# Fitting a nanobody to MbtK

A proline sits in an exposed loop of the bacterial lysine N-acyltransferase MbtK, just past a helix. That loop, the helix and a nearby group of aspartates form the site where the nanobody studied here meets its target. None of these binders has been made or assayed, so every structure and binding effect is a prediction.

Target sequence: MMEISFRPVEHRDFPLLLAWLARPHVREWWDNGDDTLEKVAAHYGSPSAARFIALQGEGRPIGYIQYYRADADEVGVDMFLGEPELVGRGVGTATLRAFLGLVAQREHPRTVIVDPDPRNGRAIRCYTKVGFQPVATITNDDGHPALIMRLDLRTPTPDKEGTT

Starting nanobody: QVKLEESGGGLVQAGGSLRLSCAASGRTFSIRAMGWFRQTPGKERELVAAINLADGSTHYADSVKGRFTISRDNAKSTVYLQMNSLKPEDTAVYYCAAEVRRRWWGYWGPGTQVTVSS

Structure prediction before any mutation:
């Protein structure tokens, strides 16, 4: 089994991200119009999420993954694999499982969500294999649909204050 | 929907200071981050400073580090850009922007002119 690790995105990674974002398999579902280094810097330099380069083995960059806090007990995750030869080989599932360990350790959320386009069957199957379950379809601020899928990272334990 | 309104721009001499404000209204609970971009004619908008509204973490362009400070007042849904030691190259239209889930920098103010005279 290949080992997956993560390091924070740094300014030096923006050319790599730009190159990945131009690839057809990435652009299919991850197309924010990031076609210049300036746009990449504006989006991937934003503090709105914790952003990581996923690494394989001794440090080969394989993809991008992020988390953001959706509320006090819930974290959102989103990702893509940058190298086309890795798609469809269980690498996405392995990467997401490893990242959930990092999220659990750093943020201790009760739940994690992902929000793929409902037409993105590959992502939905990947998330389902990890244990995410669909809970709602919403309309984003830009008018596009998103399927909210949720994973309970831990069995809820009532606290001493009676939180409901 | 989110609406953004900037204020505080104007004319200032090099070495001077200005403070920009941006008030957000509407569905402000959806905002993950707010920030300031600037643009000179013929160039792309440059992200100058941004702040995560949940944890207060910040980002600055290298050209403004040490001179500009972004801050927030979540109770007022407002962010500020304190701009010190201003240089003529800081002259630009400054835009407030907000980042929401799935819309990276999807909301923009109308912009405010900052002019730094030599």
């Amino acid at each position: 089994m290949m080992e997956i690790s993560f390091r924070p995105v740094e300014h030096r990674d923006f050319p790599l991200l730009l190159a990945w974002l131009a690839r057809p398999h990435v652009r299919e579902w991850w197309d924010n119009g990031d076609d210049t280094l300036e746009k990449v810097a504006a989006h991937y330099g934003s503090p709105s999420a914790a952003r990581f380069i996923a690494l394989q083995g001794e440090g080969r960059p394989i993809g991008y993954i992020q988390y953001y806090r959706a509320d006090a007990d819930e974290v959102g995750v989103d990702m893509f694999l940058g190298e086309p030869e890795l798609v469809g080989r269980g690498v996405g599932t392995a990467t997401l499982r490893a990242f959930l360990g990092l999220v659990a350790q750093r943020e201790h959320p009760r739940t994690v969500i992902v929000d793929p386009d409902p037409r993105n069957g590959r992502a939905i199957r990947c998330y389902t294999k990890v244990g995410f379950q669909p809970v709602a379809t919403i309309t984003n601020d830009d008018g596009h649909p998103a399927l909210i899928m949720r994973l309970d990272l831990r069995t809820p334990t009532p606290d001493k204050e009676g939180t409901t | 929907q989110v609406k953004l309104e900037e204020s505080g721009g104007g004319l200032v001499q090099a070495g001077g200071s200005l403070r920009l404000s941006c008030a957000a209204s509407g569905r402000t609970f959806s905002i993950r981050a707010m920030g300031w971009f600037r643009q000179t004619p013929g160039k792309e908008r440059e992200l100058v400073a941004a702040i995560n509204l949940a944890d207060g973490s910040t980002h600055y362009a290298d050209s403004v580090k040490g001179r500009f400070t972004i801050s927030r007042d979540n109770a007022k849904s407002t962010v500020y850009l304190q701009m010190n030691s201003l240089k003529p190259e800081d002259t630009a239209v400054y835009y407030c922007a907000a980042e929401v889930r799935r819309r990276w920098w999807g909301y923009w103010g109308p912009g405010t002119q900052v002019t730094v005279s030599s």

Residues are numbered sequentially along each chain, not by an antibody scheme. Each variant makes one swap in the baseline, meaning the best binder so far.

## CDR1 beside the target's Y68

Problem: What follows from swapping R to M at position 32 of the binder?

Solution: The variant is predicted to bind better and becomes the baseline. R32 rests against target Y68, and methionine keeps that contact while adding target S48. A flexible, uncharged chain may fit this spot more snugly. The gain comes despite the loss of binder E99's salt bridge to target R51 and binder R101's packing against target D115.

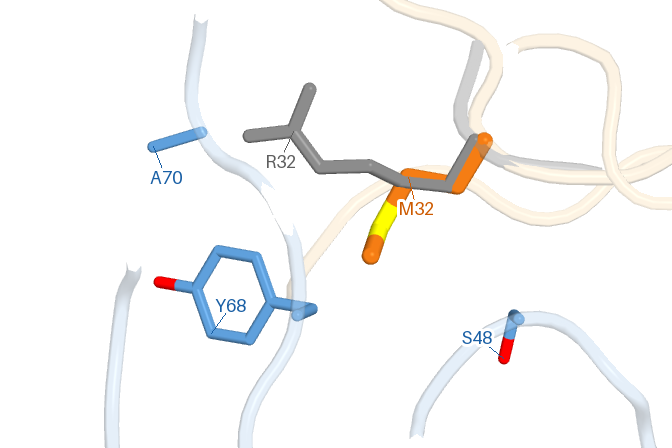
R to M at position 32, with the old side chain in gray, the new one in orange, and target S48, Y68 and A70 in blue. The close-ups each come from a single predicted structure, whose polar contacts are dashed; the discussion ignores those that don't recur across predictions.

## Around the target's proline loop

Problem: In CDR2, how does N to H at position 52 fare?

Solution: Predicted affinity decreases sharply, so N52 stays. The asparagine lies against target P47 and hydrogen-bonds to its backbone. With histidine, no reliable arrangement of the complex emerges. Histidine can also form hydrogen bonds, but its ring may be too bulky to take the amide's place.

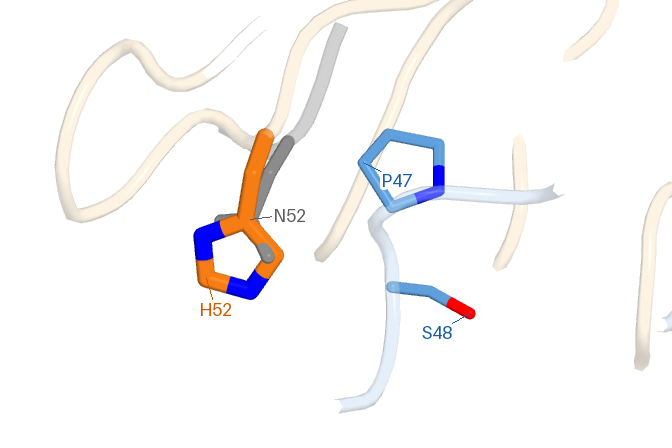
N to H at position 52, beside target P47 and S48.

Problem: CDR3 meets the same loop. What does E to Y at position 99 do?

Solution: It is predicted to impair binding severely, and the baseline keeps E99. Glutamate hydrogen-bonds to target S46 and S48, whereas the tyrosine variant cannot be placed with confidence. A carboxylate can accept bonds from both serines, an arrangement that a large ring with a single hydroxyl probably cannot reproduce.

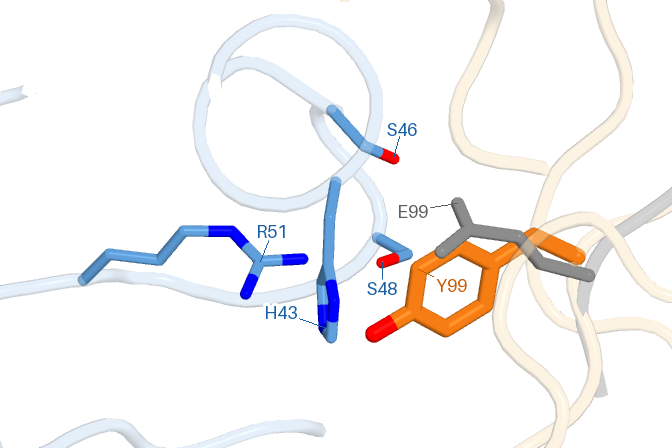
E to Y at position 99, with target H43, S46, S48 and R51.

Problem: Back in CDR2, what about N to F at position 52?

Solution: This variant is predicted to bind far more weakly and is set aside. Phenylalanine touches target P47 and S48 but loses the backbone hydrogen bond, and the nanobody shifts. Binder F29 finds target I113, I138 and I148, while binder A33, F37 and E44 lose contact with target S48, A42 and E38, respectively. Both rings tried here suggest a need for a small polar side chain.

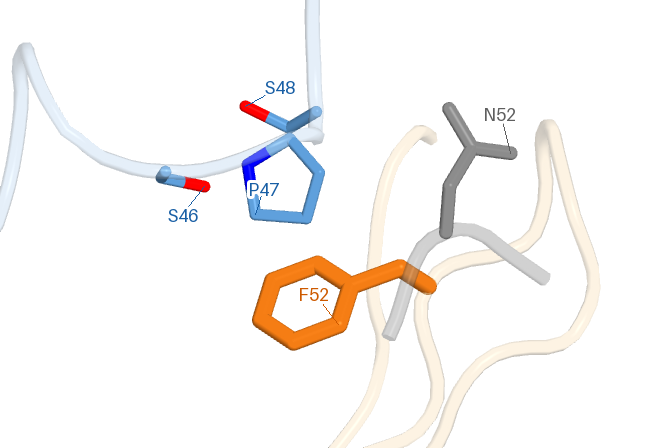
N to F at position 52, near target S46, P47 and S48.

Problem: How does the complex respond to A to T at position 33, in CDR1?

Solution: Predicted affinity is about the same, and A33 remains. Alanine contacts target S48, while threonine contacts target P47, so one small contact seems to substitute for another.

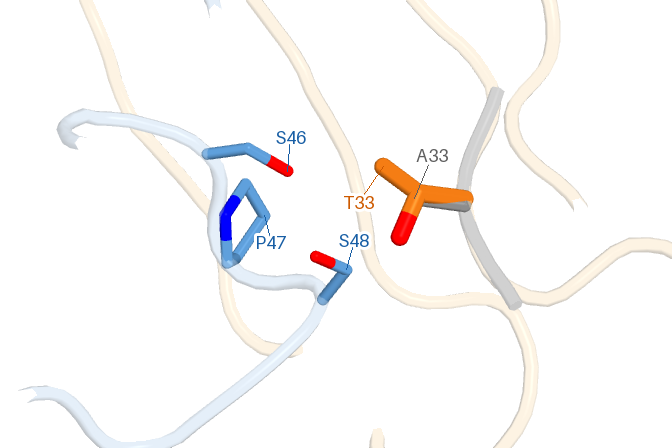
A to T at position 33, alongside target S46, P47 and S48.

## CDR3 between the helix and the aspartates

Problem: What is the effect of W to E at position 105?

Solution: The swap is predicted to destabilize the complex greatly and is dropped. W105 donates a hydrogen bond to the backbone of target A42 and lies against target A42 and S46. Glutamate, which lacks both the donor and the broad ring, makes no lasting target contact. Nearby contacts also rearrange: binder R102 gains target Y68 but loses target N140, and binder V100 leaves target D141.

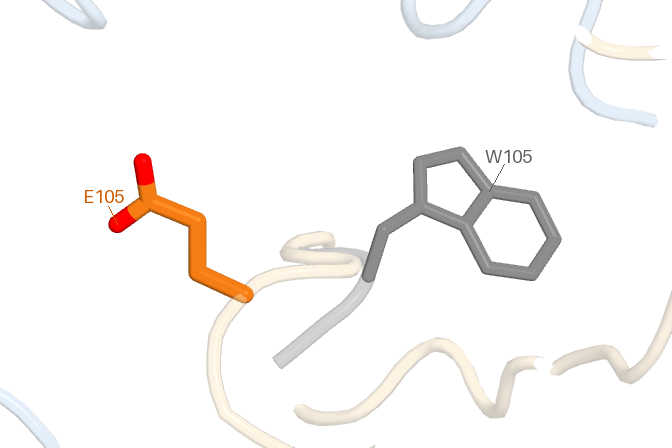
A close view of W to E at position 105.

Problem: In the same loop, what comes of R to P at position 103?

Solution: Predicted affinity increases, and P103 joins M32 in the baseline. The arginine leans on target D141. Proline instead sits against target A49 and Y68, and its backbone hydrogen-bonds to target H43. Next door, binder R102 gains salt bridges to target D141 and D142 while losing the one to target D78. Proline restricts the backbone and may favor a useful loop shape, though with so many contacts moving the cause is uncertain.

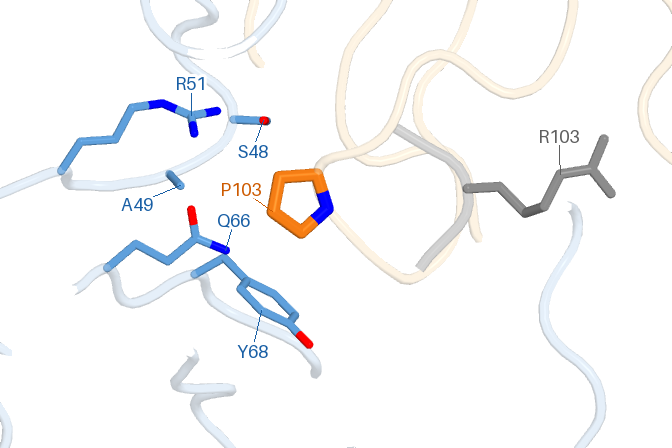
R to P at position 103, with target S48, A49, R51, Q66 and Y68.

Problem: Where does W to G at position 104 lead?

Solution: The variant is predicted to bind more tightly, so G104 is carried forward. Tryptophan contacts target N32 and D142, while glycine has no persistent partner, so its own contacts do not explain the gain. Elsewhere, binder R101 gains a hydrogen bond to target Y68, and binder M32 and V100 regain target S48 and D141, respectively. Some contacts go, including binder R102's salt bridge to target D141. Less bulk and a freer backbone may let the neighbors settle.

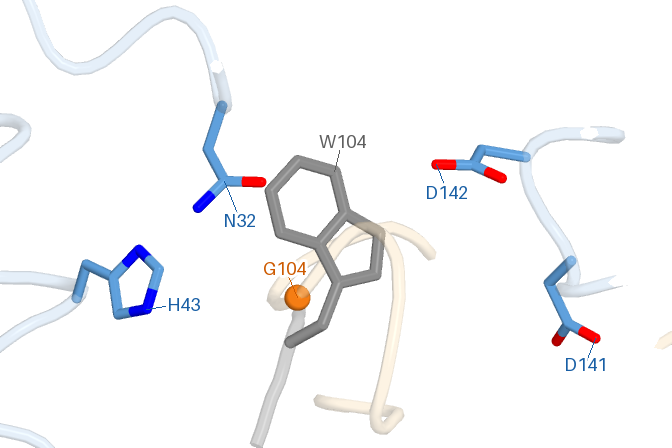
W to G at position 104, among target N32, H43, D141 and D142.

Problem: On this baseline, how does W to Y at position 105 turn out?

Solution: It is predicted to bind much worse, and W105 is retained. Tryptophan's contacts with target A42 and S46 give way to a complex with no dependable geometry. Tyrosine is aromatic and can donate a hydrogen bond, but its donor sits elsewhere on a smaller ring, perhaps out of line with the target backbone.

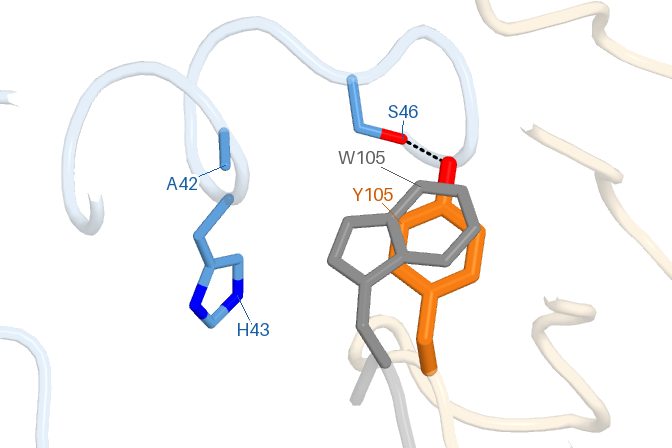
W to Y at position 105, beside target A42, H43 and S46.

Problem: And what of W to T at position 105?

Solution: Predicted affinity decreases steeply, leaving the baseline unchanged. The binder's placement becomes uncertain, and threonine is probably too short to span target A42 and S46. With acidic, aromatic and small polar replacements all faring poorly, tryptophan's particular shape and donor position appear to matter.

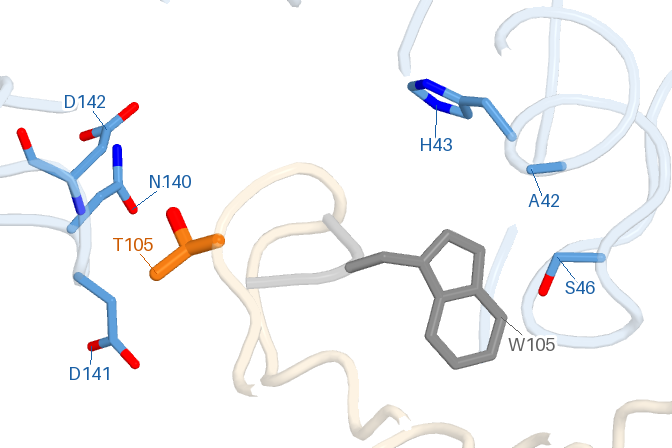
W to T at position 105, with target residues including A42, H43 and S46.

## Side chains facing the target's P47 and aspartates

Problem: What happens with A to R at position 50, in CDR2?

Solution: The swap is predicted to impair binding greatly and is not kept. A50 rests its methyl group on target P47, while the arginine variant yields no trustworthy docking arrangement. A long, charged chain is probably hard to accommodate against the nonpolar proline ring.

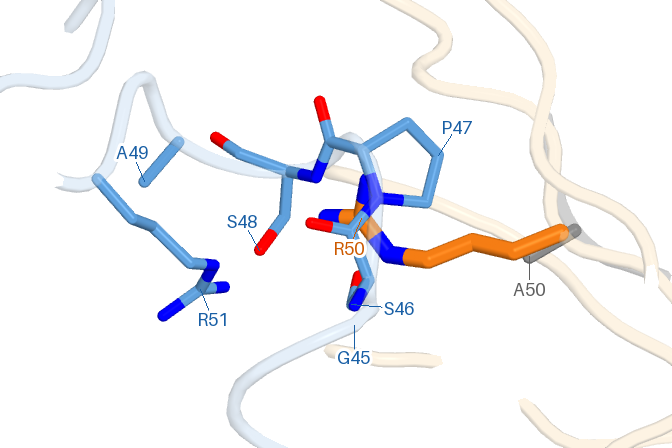
A to R at position 50, with target G45 through A49 and R51.

Problem: In CDR3, what results from R to L at position 102?

Solution: The variant is predicted to bind far more weakly, so R102 stays. In the baseline, this arginine forms salt bridges with target D78 and D115, hydrogen-bonds to the D115 backbone and lies against target N140. Its main chain also bonds to that of target D141. Leucine leaves the complex poorly defined, plausibly because it offers this acidic patch neither charge nor side-chain donors.

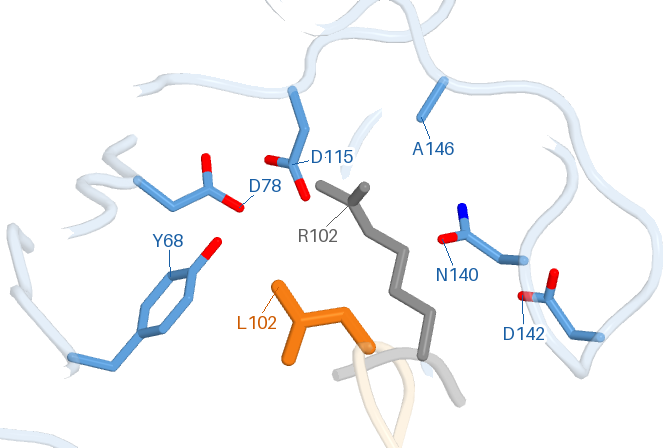
R to L at position 102, with target residues including D78, D115 and N140.

Problem: How does A to S at position 50 compare with the baseline?

Solution: It is predicted to destabilize the complex markedly, and A50 remains. No convincing placement emerges, so there are no new contacts to set against alanine's contact with target P47. Serine adds only a hydroxyl, which suggests, together with the arginine result, that this spot tolerates little added polarity or size.

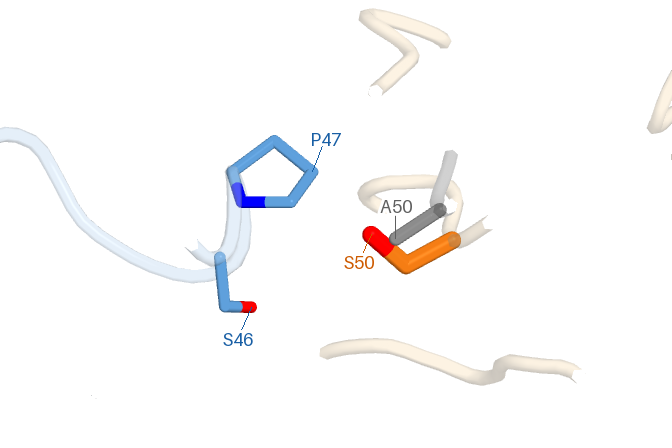
A to S at position 50, next to target S46 and P47.

## CDR1 and the outer part of CDR2

Problem: What does M to V at position 32 bring?

Solution: This variant is predicted to bind worse, and the baseline keeps M32. Methionine reaches target S48 and Y68, whereas valine only grazes S48. Binder A33 also loses target S48, and binder R101 loses its packing and salt bridge with target D78. Taken with the original arginine, this suggests that the position favors reach without charge.

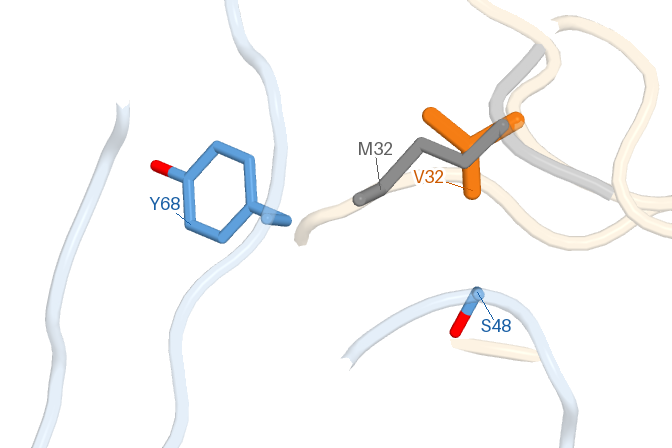
M to V at position 32, beside target S48 and Y68.

Problem: Farther along CDR2, how does S to Y at position 57 do?

Solution: Predicted binding is essentially unchanged, so S57 stays. Serine only brushes target P47, while tyrosine settles against it. Aromatic rings often pair well with proline, but the added contact brings no evident benefit here.

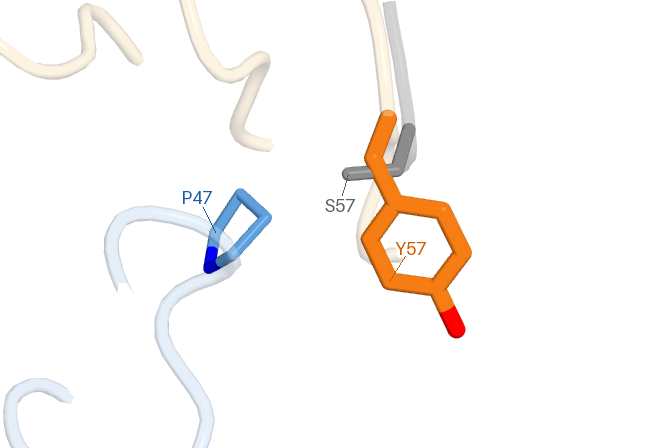
S to Y at position 57, near target P47.

Problem: What follows from T to W at position 58?

Solution: The variant is predicted to bind about as well as the baseline, which keeps T58. Both residues make only glancing contact with target P47, so the extra bulk probably lies away from the interface.

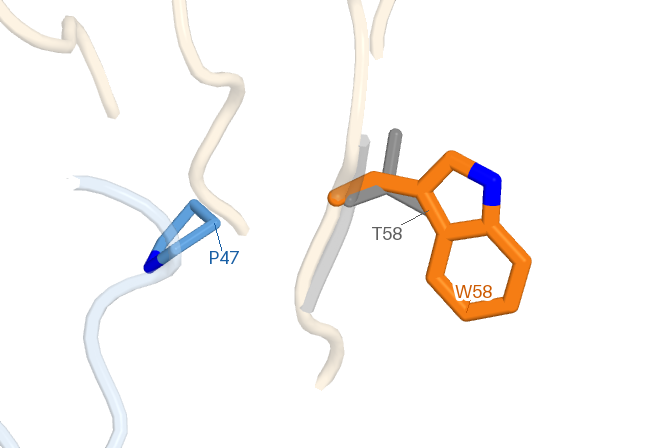
T to W at position 58, with target P47.

## The whole interface

The best design combines R to M at position 32, R to P at position 103 and W to G at position 104. It is predicted to bind far better than the starting nanobody, and its interface is modelled with confidence.

Final sequence: QVKLEESGGGLVQAGGSLRLSCAASGRTFSIMAMGWFRQTPGKERELVAAINLADGSTHYADSVKGRFTISRDNAKSTVYLQMNSLKPEDTAVYYCAAEVRRPGWGYWGPGTQVTVSS

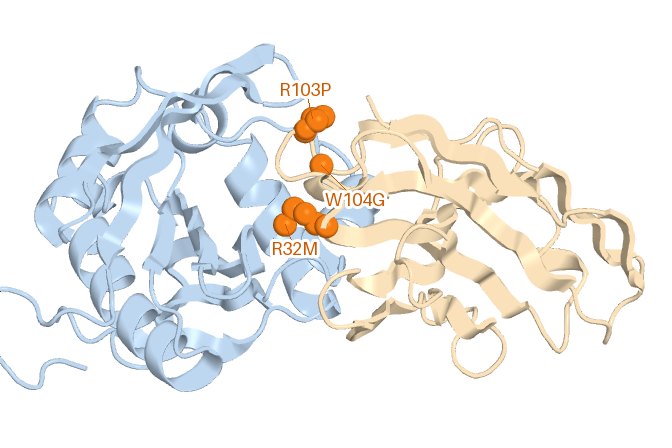
The final complex, with the target in pale blue, the binder in pale orange and the side chains that differ from the start as orange spheres.

Around the target's proline loop, the predictions favor closely fitted binder side chains: a small nonpolar A50 against target P47, the N52 amide bonded to that proline's backbone, and the E99 carboxylate between target S46 and S48. A long, uncharged M32 links target S48 and Y68.

At the target's helix they favor binder W105, which supplies both a broad surface and a hydrogen bond, and at target D78 and D115 they favor the positive charge of binder R102. Between these anchors, P103 and G104 appear to help by shaping CDR3.

The swaps to avoid, on these predictions, are rings at binder positions 52 and 99, larger or more polar residues at 50, a short branched chain at 32, and the loss of R102 or W105. Positions 33, 57 and 58 tolerate the larger residues tried, with no predicted gain.